Designing a minibinder against an OsmC family protein

How can a small protein grip a surface that is partly oily and partly charged? The target, an OsmC family protein from Eubacteriales, offers a largely helical site where nonpolar side chains lie among arginine, lysine, glutamate and asparagine. Covering nonpolar surface generally helps binding, but burying a polar group without a partner carries a cost. Every structure and outcome here is a computational prediction, and none comes from an assay.

Target sequence: MIISKSKEEKYCTEVSNENTFIISDVTKEKGGSGEYFRPHDLLCAGLASCLNITTRMVLERKKITYENVIVKVDLDRSDEEKTKFIYDIDIIGDISKETKELIINIAKNCPVKNTLSKEIEFAQASR

Starting binder, 94 residues: NKQLIKKIEKLIAKVDDILEDIKEMLEENPGDLSEFKKELFELEVEEGQVAILLEQMEPEDEDDIELLQKMYQKLESTEERAEEAKKALKKAIQ

Computed backbone of the complex, before any changes:
């Protein structure tokens, strides 16, 4: 379970699970500190983390040596009717272009992306 | 977990169908390399997707563990057949 709690500074928010926490806030222009992840950044972080981990799992299953995996995720909300996640998976190492394309095509459907691709429902918990 | 297992079985059956199509193309048209490359790429993507789904499974009892082992064995057999097809393709290019 994820729990968010208000902190004393305006809009400063502690977001935790059973093991650890992060700080979330808004931009200085909106009255926050401007020093932490914003809520929409956390959506991108979930996808970026999942794509990175999945890419490394695929590489390791295929016993391919790599130096790094770098994933960039951005969020385009300019269209009122849809939200677009824009992602880039970069595999760094002595690996052919064809092999990198294969790995990326496998990994691009990671668990978090599959979750985000389903119909989304919101249910308020009973009090 | 039954619904996820059923999805994985369907994906494995699809991988088997693709592998059979590749074998038939090799026997009938050993020189048609571009179509074979496309089929092999799609097969390897499907194999990778099955592996991702299997890694997400959390077996709860001995029946689940046994089923998961059977799925991994079937995936490994399919991967071996795909490697055989890749070797045949490389030989045909030379």
């Amino acid at each position: 379970m994820i729990i968010s709690k208000s902190k004393e500074e305006k809009y400063c928010t502690e977001v935790s699970n059973e093991n650890t926490f992060i700080i979330s806030d808004v931009t200085k222009e909106k009255g926050g500190s401007g020093e932490y992840f914003r809520p929409h950044d956390l959506l991108c972080a979930g996808l970026a983390s999942c794509l990175n981990i999945t890419t490394r799992m695929v590489l390791e299953r295929k016993k391919i040596t790599y130096e790094n995996v770098i994933v960039k995720v951005d969020l385009d909300r300019s269209d009122e009717e849809k939200t677009k996640f824009i992602y880039d998976i970069d595999i760094i190492g002595d690996i052919s272009k064809e092999t990198k394309e294969l790995i990326i095509n496998i990994a691009k459907n990671c668990p978090v992306k599959n979750t985000l691709s389903k119909e989304i429902e919101f249910a308020q918990a009973s009090r | 977990n039954k619904q996820l297992i059923k999805k994985i079985e369907k994906l494995i059956a699809k991988v088997d169908d693709i592998l059979e199509d590749i074998k038939e193309m090799l026997e009938e048209n050993p020189g048609d390399l571009s179509e074979f490359k496309k089929e092999l790429f799609e097969l390897e993507v499907e194999e990778g997707q099955v592996a991702i789904l299997l890694e997400q499974m959390e077996p709860e009892d001995e029946d689940d563990i046994e089923l998961l082992q059977k799925m991994y064995q079937k995936l490994e057999s399919t991967e071996e057949r795909a490697e055989e097809a890749k070797k045949a393709l490389k030989k045909a290019i030379q």

Each round mutates the current lead, initially this starting binder, and is judged against it. All mutations are in the binder.

Round 1. What happens with Ala51Leu and Gln56Glu in helix 2, plus Leu75Arg in helix 3?

Prediction: The set is predicted to be damaging. Ala51 rested against target Arg61, Gln56 lay against target Pro111, and Leu75 grazed Arg61. The variant cannot be placed reliably, so its contacts are unknown. A new arginine near Arg61 may bring charge repulsion.

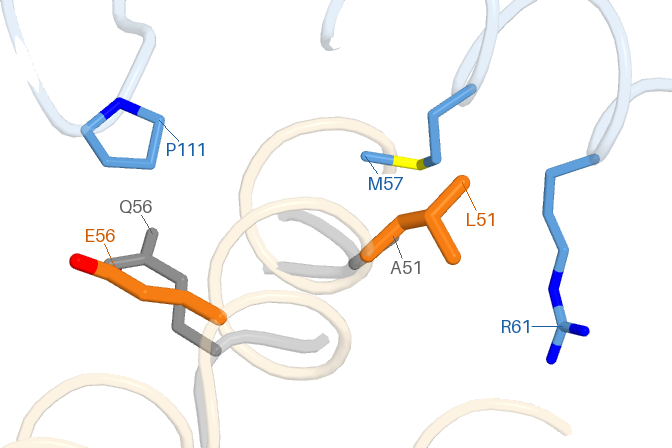
Ala51Leu and Gln56Glu near target Met57, Arg61 and Pro111, with old side chains gray, new ones orange and target residues blue. Only one of the repeated predictions is pictured each time, with dashes for its possible hydrogen bonds; the text follows the consensus of the predictions, so the two can differ.

Round 2. How does helix 2 respond to Phe41Trp and Glu44Asp?

Prediction: This pair is expected to be damaging. Phe41 lay across target Glu101, Leu102 and Asn105, while Glu44 leaned on Leu102. No dependable binding arrangement emerges. Tryptophan may be too bulky, or aspartate too short.

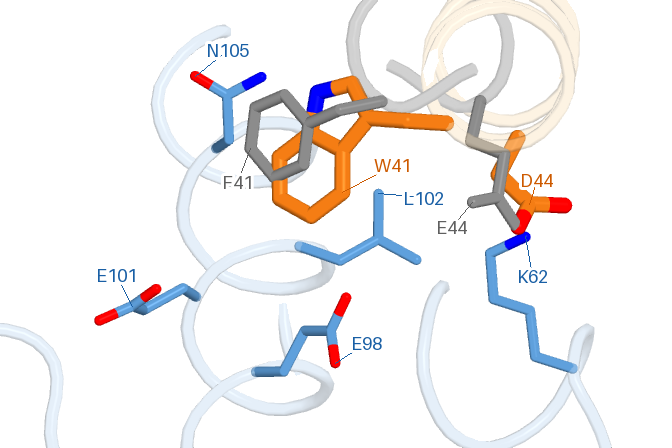
Phe41Trp and Glu44Asp with target Lys62, Glu98, Glu101, Leu102 and Asn105.

Round 3. What about Phe41Ile, Glu44Ser and Leu75Ile?

Prediction: Severe damage is predicted, and the binder's position becomes uncertain. Replacing the flat ring and shortening residue 44 could both uncover target Leu102. Isoleucine and serine also favor helices less than leucine and glutamate do.

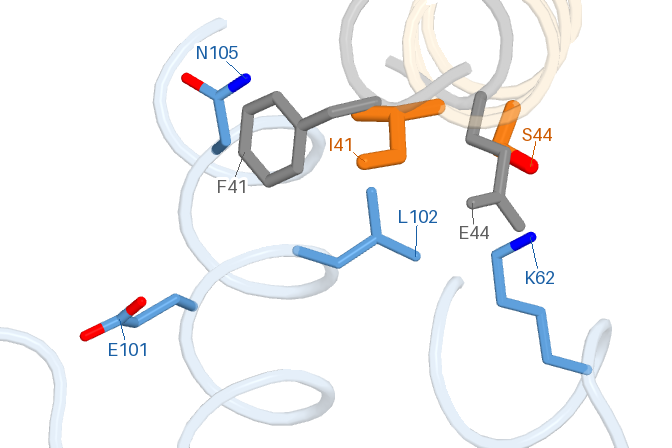
Phe41Ile and Glu44Ser with target Lys62, Glu101, Leu102 and Asn105.

Round 4. Where do Phe41Leu, Glu44Val and Ala51Ile, all in helix 2, take the design?

Prediction: Together they are predicted to be highly damaging, with no trustworthy placement. All three new side chains are nonpolar, yet oiliness alone seems insufficient against target Leu102 and Arg61. Shape probably matters too.

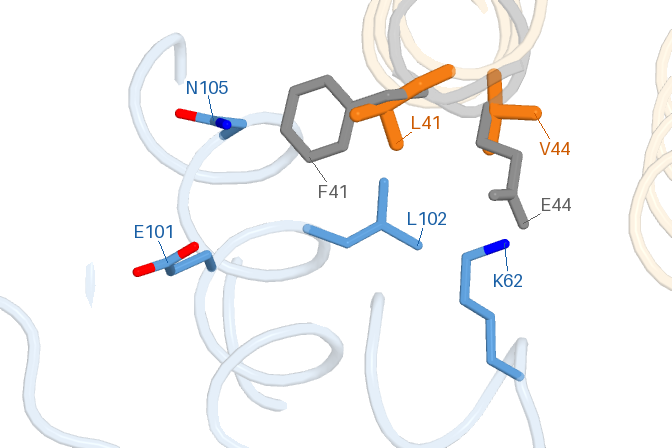
Glu44Val and Phe41Leu with target Lys62, Glu101, Leu102 and Asn105.

Round 5. What follows from Ala51Arg and Ile52Ala in helix 2, with Glu79Gln in helix 3?

Prediction: The expected effect is severely damaging. Ile52 nestled against target Thr54, Val58 and Ile106, and Glu79 formed a salt bridge with target Arg61. The variant's contacts are unresolved, but it trims a nonpolar side chain, removes the bridge's negative charge and puts a positive one near Arg61. Any of these could hurt.

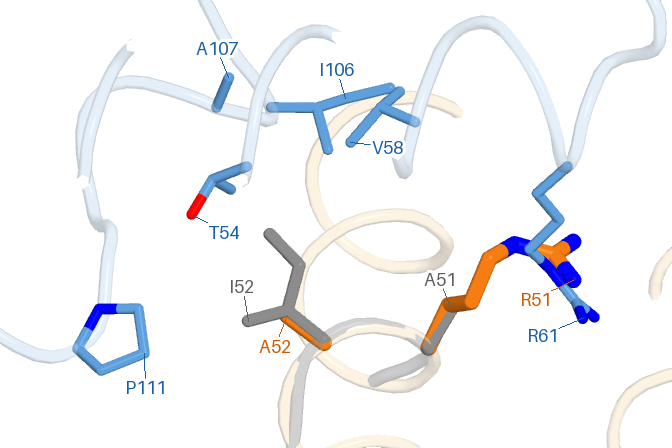
Ile52Ala and Ala51Arg, overlaid on the earlier design's pose, with target Thr54, Val58, Arg61 and Ile106.

Round 6. How do Ala51Asp, Gln56Val and Leu75Gln fare?

Prediction: They are predicted to be damaging. Asp51 still meets target Arg61 and Val56 still meets target Pro111, while Gln75 makes no lasting contact. Binder Lys7 gains a hydrogen bond to target Asn114, and binder Gln49 bonds to the backbone of target Asn105 and presses on Ile106. However, the Glu79 salt bridge disappears, a loss that may outweigh these gains.

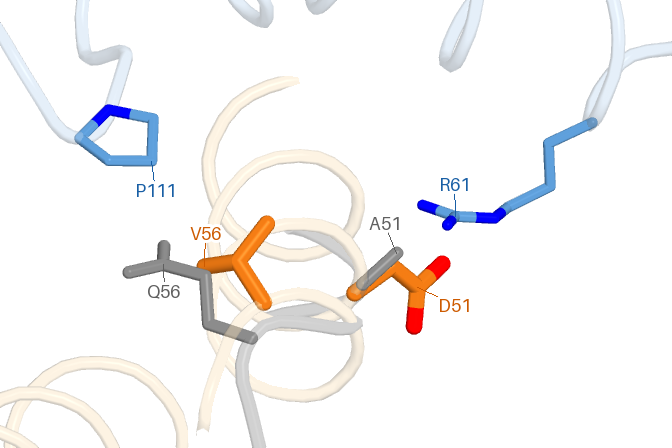
Ala51Asp and Gln56Val with target Arg61 and Pro111.

Round 7. What is the effect of Val45Leu, Gln49Lys and Ala51Arg in helix 2?

Prediction: Heavy damage is expected. Val45 sat against target Asn105, and Gln49 hydrogen-bonded to the backbone of target Ile106. The variant has no credible placement, perhaps because it brings two positive charges to a site already bearing Arg61 and Lys62.

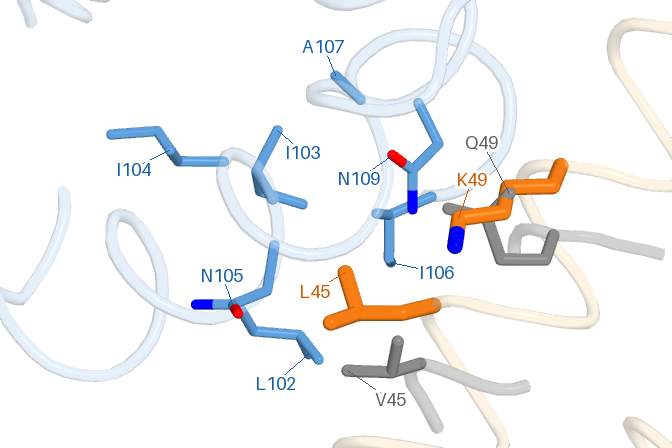
Val45Leu and Gln49Lys, overlaid on the earlier design's pose, with target Leu102, Asn105, Ile106 and Asn109.

Round 8. What do Lys6Arg in helix 1 and Glu39Leu and Gln49Met in helix 2 do?

Prediction: This combination is predicted to be damaging. Positions 6 and 39 hold no lasting target contact before or after. Met49 exchanges the backbone hydrogen bond for contact with target Asn109, and binder Val45 loses target Asn105. The exchange may not repay those losses.

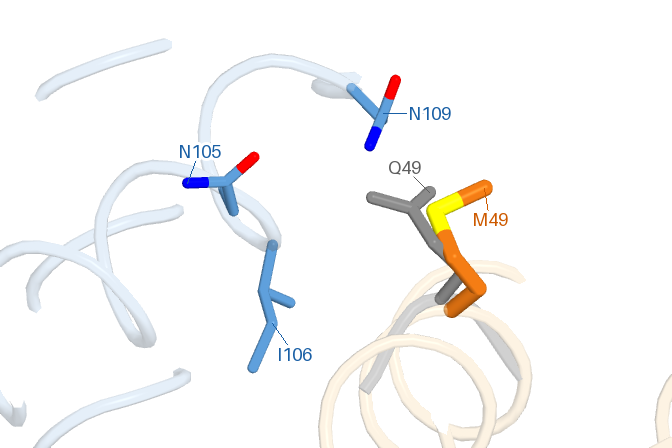
Gln49Met with target Asn105, Ile106 and Asn109.

Round 9. What comes of Ala51Phe in helix 2 and Tyr72Trp in helix 3?

Prediction: The pair is predicted to be advantageous and becomes the current lead. Where alanine reached only target Arg61, Phe51 also covers Met57 and Val58. A flat ring plausibly suits these nonpolar side chains and the hydrocarbon stem of arginine. Trp72 only brushes Arg61, as tyrosine did, though the two mutations' contributions cannot be separated.

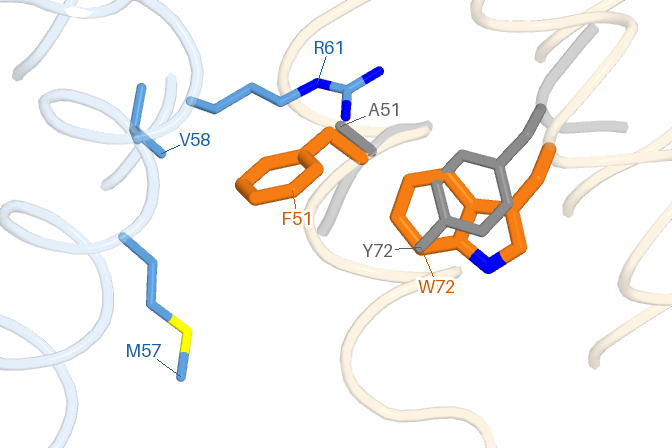
Ala51Phe and Tyr72Trp with target Met57, Val58 and Arg61.

Round 10. How does the current lead take Gly48Ile and Gln56Val in helix 2?

Prediction: These are expected to be severely damaging, leaving the binding arrangement undefined. Gly48 skimmed target Ile106, and Gln56 met target Pro111. Since Val56 kept that contact in round 6, crowding at position 48 is the likelier explanation.

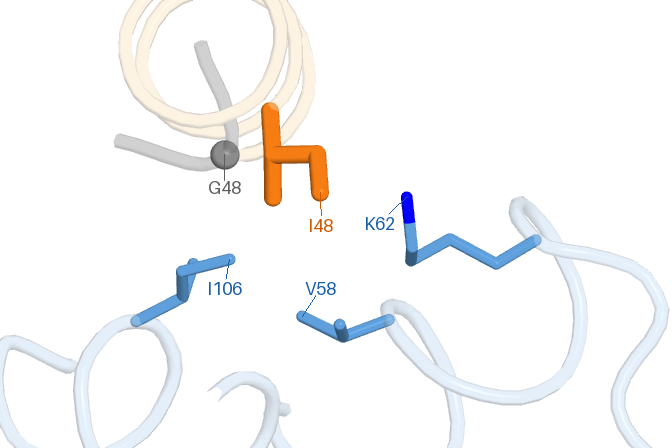
Gly48Ile with target Val58, Lys62 and Ile106.

Round 11. What happens with Asp21Gln, Gln49Ile and Gln69Glu, in helices 1, 2 and 3 respectively?

Prediction: An advantageous effect is predicted, and all three are carried forward. Gln49 had by now only faint contact with target Asn105, Ile106 and Asn109. Ile49 settles against Asn109, which binder Ile52 now reaches too, while positions 21 and 69 remain unengaged. Closer fit may explain the gain, although methionine also reached Asn109 in a less favorable design.

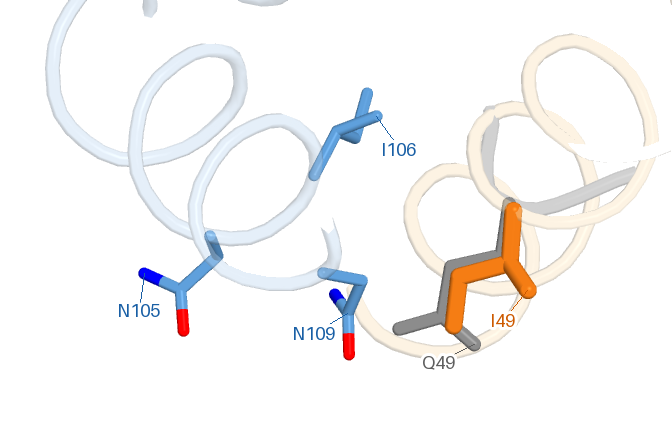
Gln49Ile with target Asn105, Ile106 and Asn109.

Round 12. What about Glu9Gln in helix 1, with Gly48Asp and Ile49Gln in helix 2?

Prediction: The trio is predicted to be highly damaging and cannot be positioned reliably. Glu9 had no stable target contact. The other mutations remove the isoleucine that met target Asn109 and put a charge beside nonpolar Ile106, again suggesting little room at position 48.

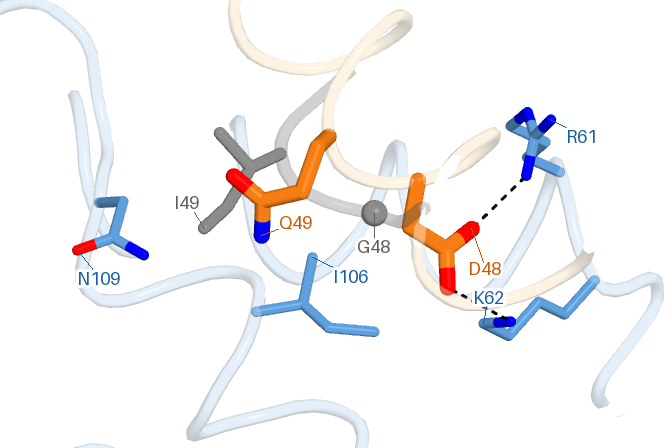
Gly48Asp and Ile49Gln with target Arg61, Lys62, Ile106 and Asn109.

Round 13. How do Ile49Leu and Phe51Asp in helix 2 and Glu76Trp in helix 3 fare?

Prediction: Severe damage is expected, with no settled arrangement. Ile49 met target Asn109, and Glu76 grazed target Arg61. Aspartate at 51 might attract Arg61, but it probably cannot replace the ring's cover of target Met57 and Val58.

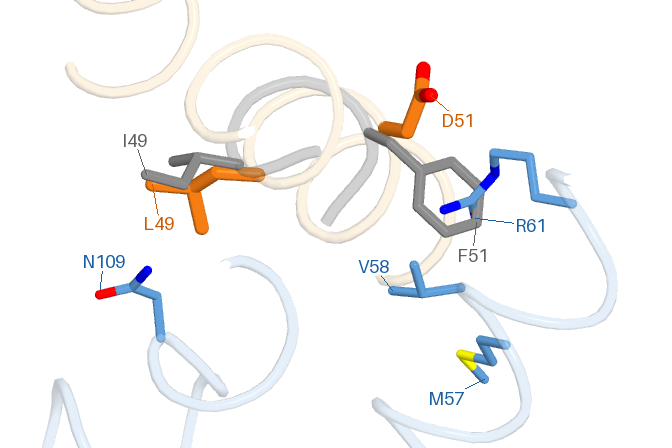
Phe51Asp and Ile49Leu with target Met57, Val58, Arg61 and Asn109.

Round 14. What results from Phe41Arg, Leu75Ser and Glu76Leu?

Prediction: They are predicted to be severely damaging. Arg41 only skims target Glu98 and Leu102, giving up the ring's broad contact. Ser75 hydrogen-bonds to target Arg61 and binder Glu47 gains a salt bridge to it, while Leu76 stays marginal. These polar gains apparently fail to compensate.

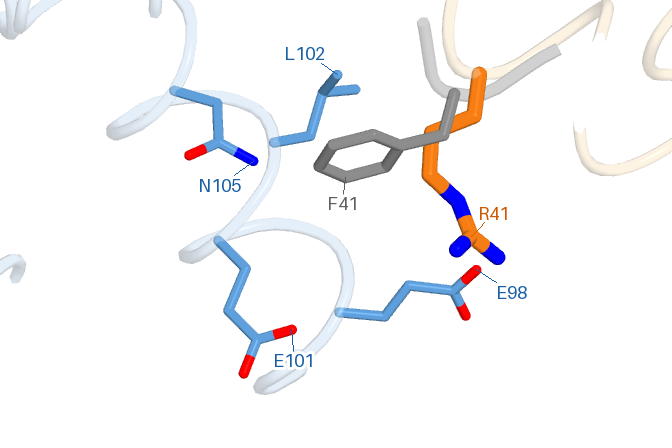
Phe41Arg with target Glu98, Glu101, Leu102 and Asn105.

Round 15. What follows from Glu44Asn and Glu55Gln in helix 2, with Leu75Asn in helix 3?

Prediction: The set is expected to be damaging. Asn44 keeps target Leu102 and Asn75 still grazes target Arg61, but position 55 loosens its hold on target Met57 and binder Ile52 loses Asn109. Salt bridges appear from binder Glu47 to Arg61 and Lys62, and from binder Glu76 to Arg61. Close fit seems to count for more than extra charge pairs.

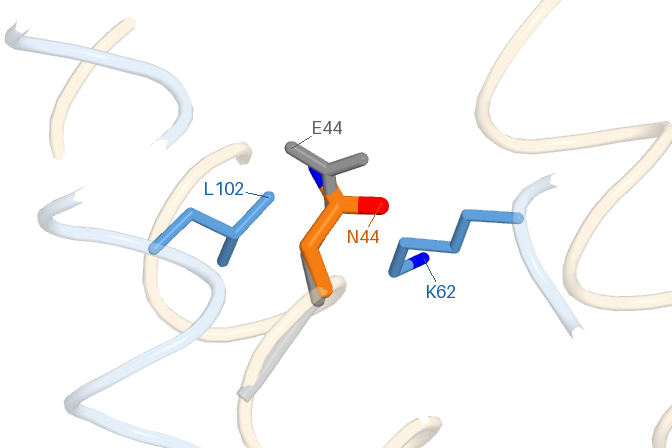
Glu44Asn with target Lys62 and Leu102.

Round 16. How does helix 2 respond to Phe41His, Ile49Leu and Phe51Tyr?

Prediction: The result is predicted to be highly damaging. His41 touches target Leu102 and hydrogen-bonds to Asn105 but loses Glu101. Tyr51 keeps target Val58 and Arg61 but loses Met57. Leu49 retains target Asn109, while binder Ile52 loses Pro111. The more polar rings may fit these patches less well.

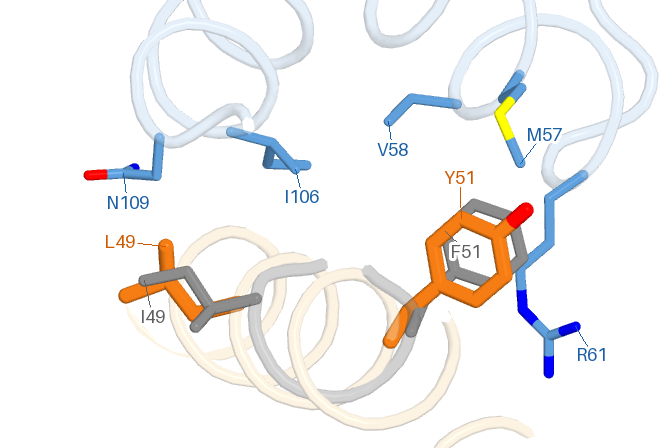
Phe51Tyr and Ile49Leu with target Met57, Val58, Arg61, Ile106 and Asn109.

Round 17. What do Leu40Phe and Gln56Asp in helix 2 and Ala82Thr in helix 3 do?

Prediction: All three are kept, as the set is predicted to be advantageous. Asp56 lies against target Pro111 as glutamine did, and positions 40 and 82 have no lasting target contact either way. The contacts do not explain the gain.

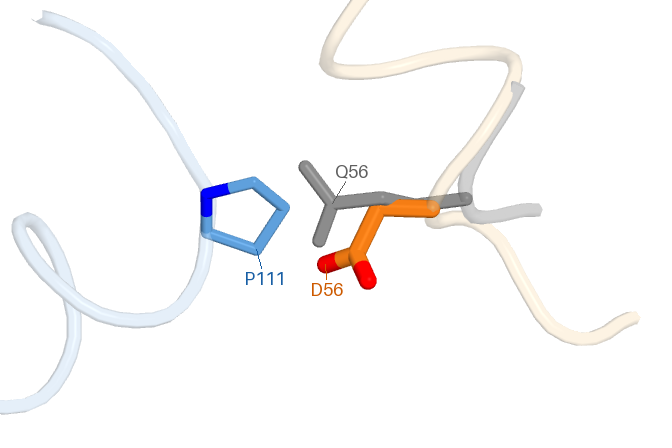
Gln56Asp with target Pro111.

The round 17 design, combining the mutations of rounds 9, 11 and 17, is the best overall. It is predicted to be far better than the start, with a confidently modelled interface.

Final sequence: NKQLIKKIEKLIAKVDDILEQIKEMLEENPGDLSEFKKEFFELEVEEGIVFILLEDMEPEDEDDIELLEKMWQKLESTEERTEEAKKALKKAIQ

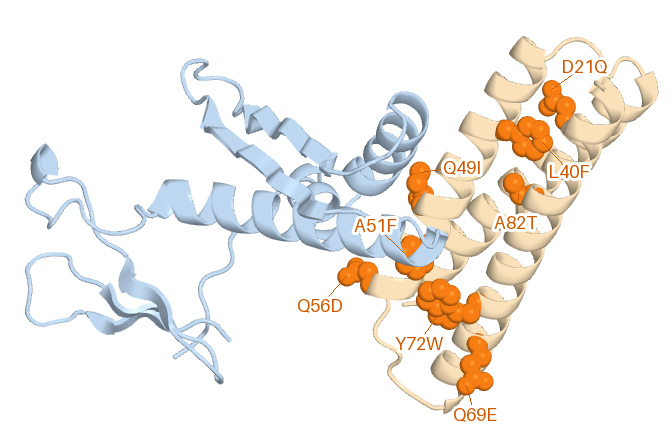
The final complex, with the target pale blue, the binder pale orange and side chains that differ from the start as orange spheres.

What does this target want? The predictions favor a close-fitting, largely nonpolar face on binder helix 2. Phe41 covers target Glu101, Leu102 and Asn105, and Phe51 covers Met57, Val58 and Arg61. Ile49 meets target Asn109, while Ile52 spans Thr54, Val58, Ile106, Asn109 and Pro111.

Acidic binder residues complete the modelled interface. Glu44 touches target Leu102 and pairs with Lys62, Glu55 meets Met57, and Asp56 meets Pro111. From helix 3, Glu79 pairs with target Arg61, against which Trp72 now also rests.

The predictions disfavor replacing Phe41 or Phe51, enlarging Gly48, shrinking Ile52, adding positive charge near target Arg61, and trading close fit for extra polar bonds. Because every round changed several residues together, these preferences are inferences from combinations.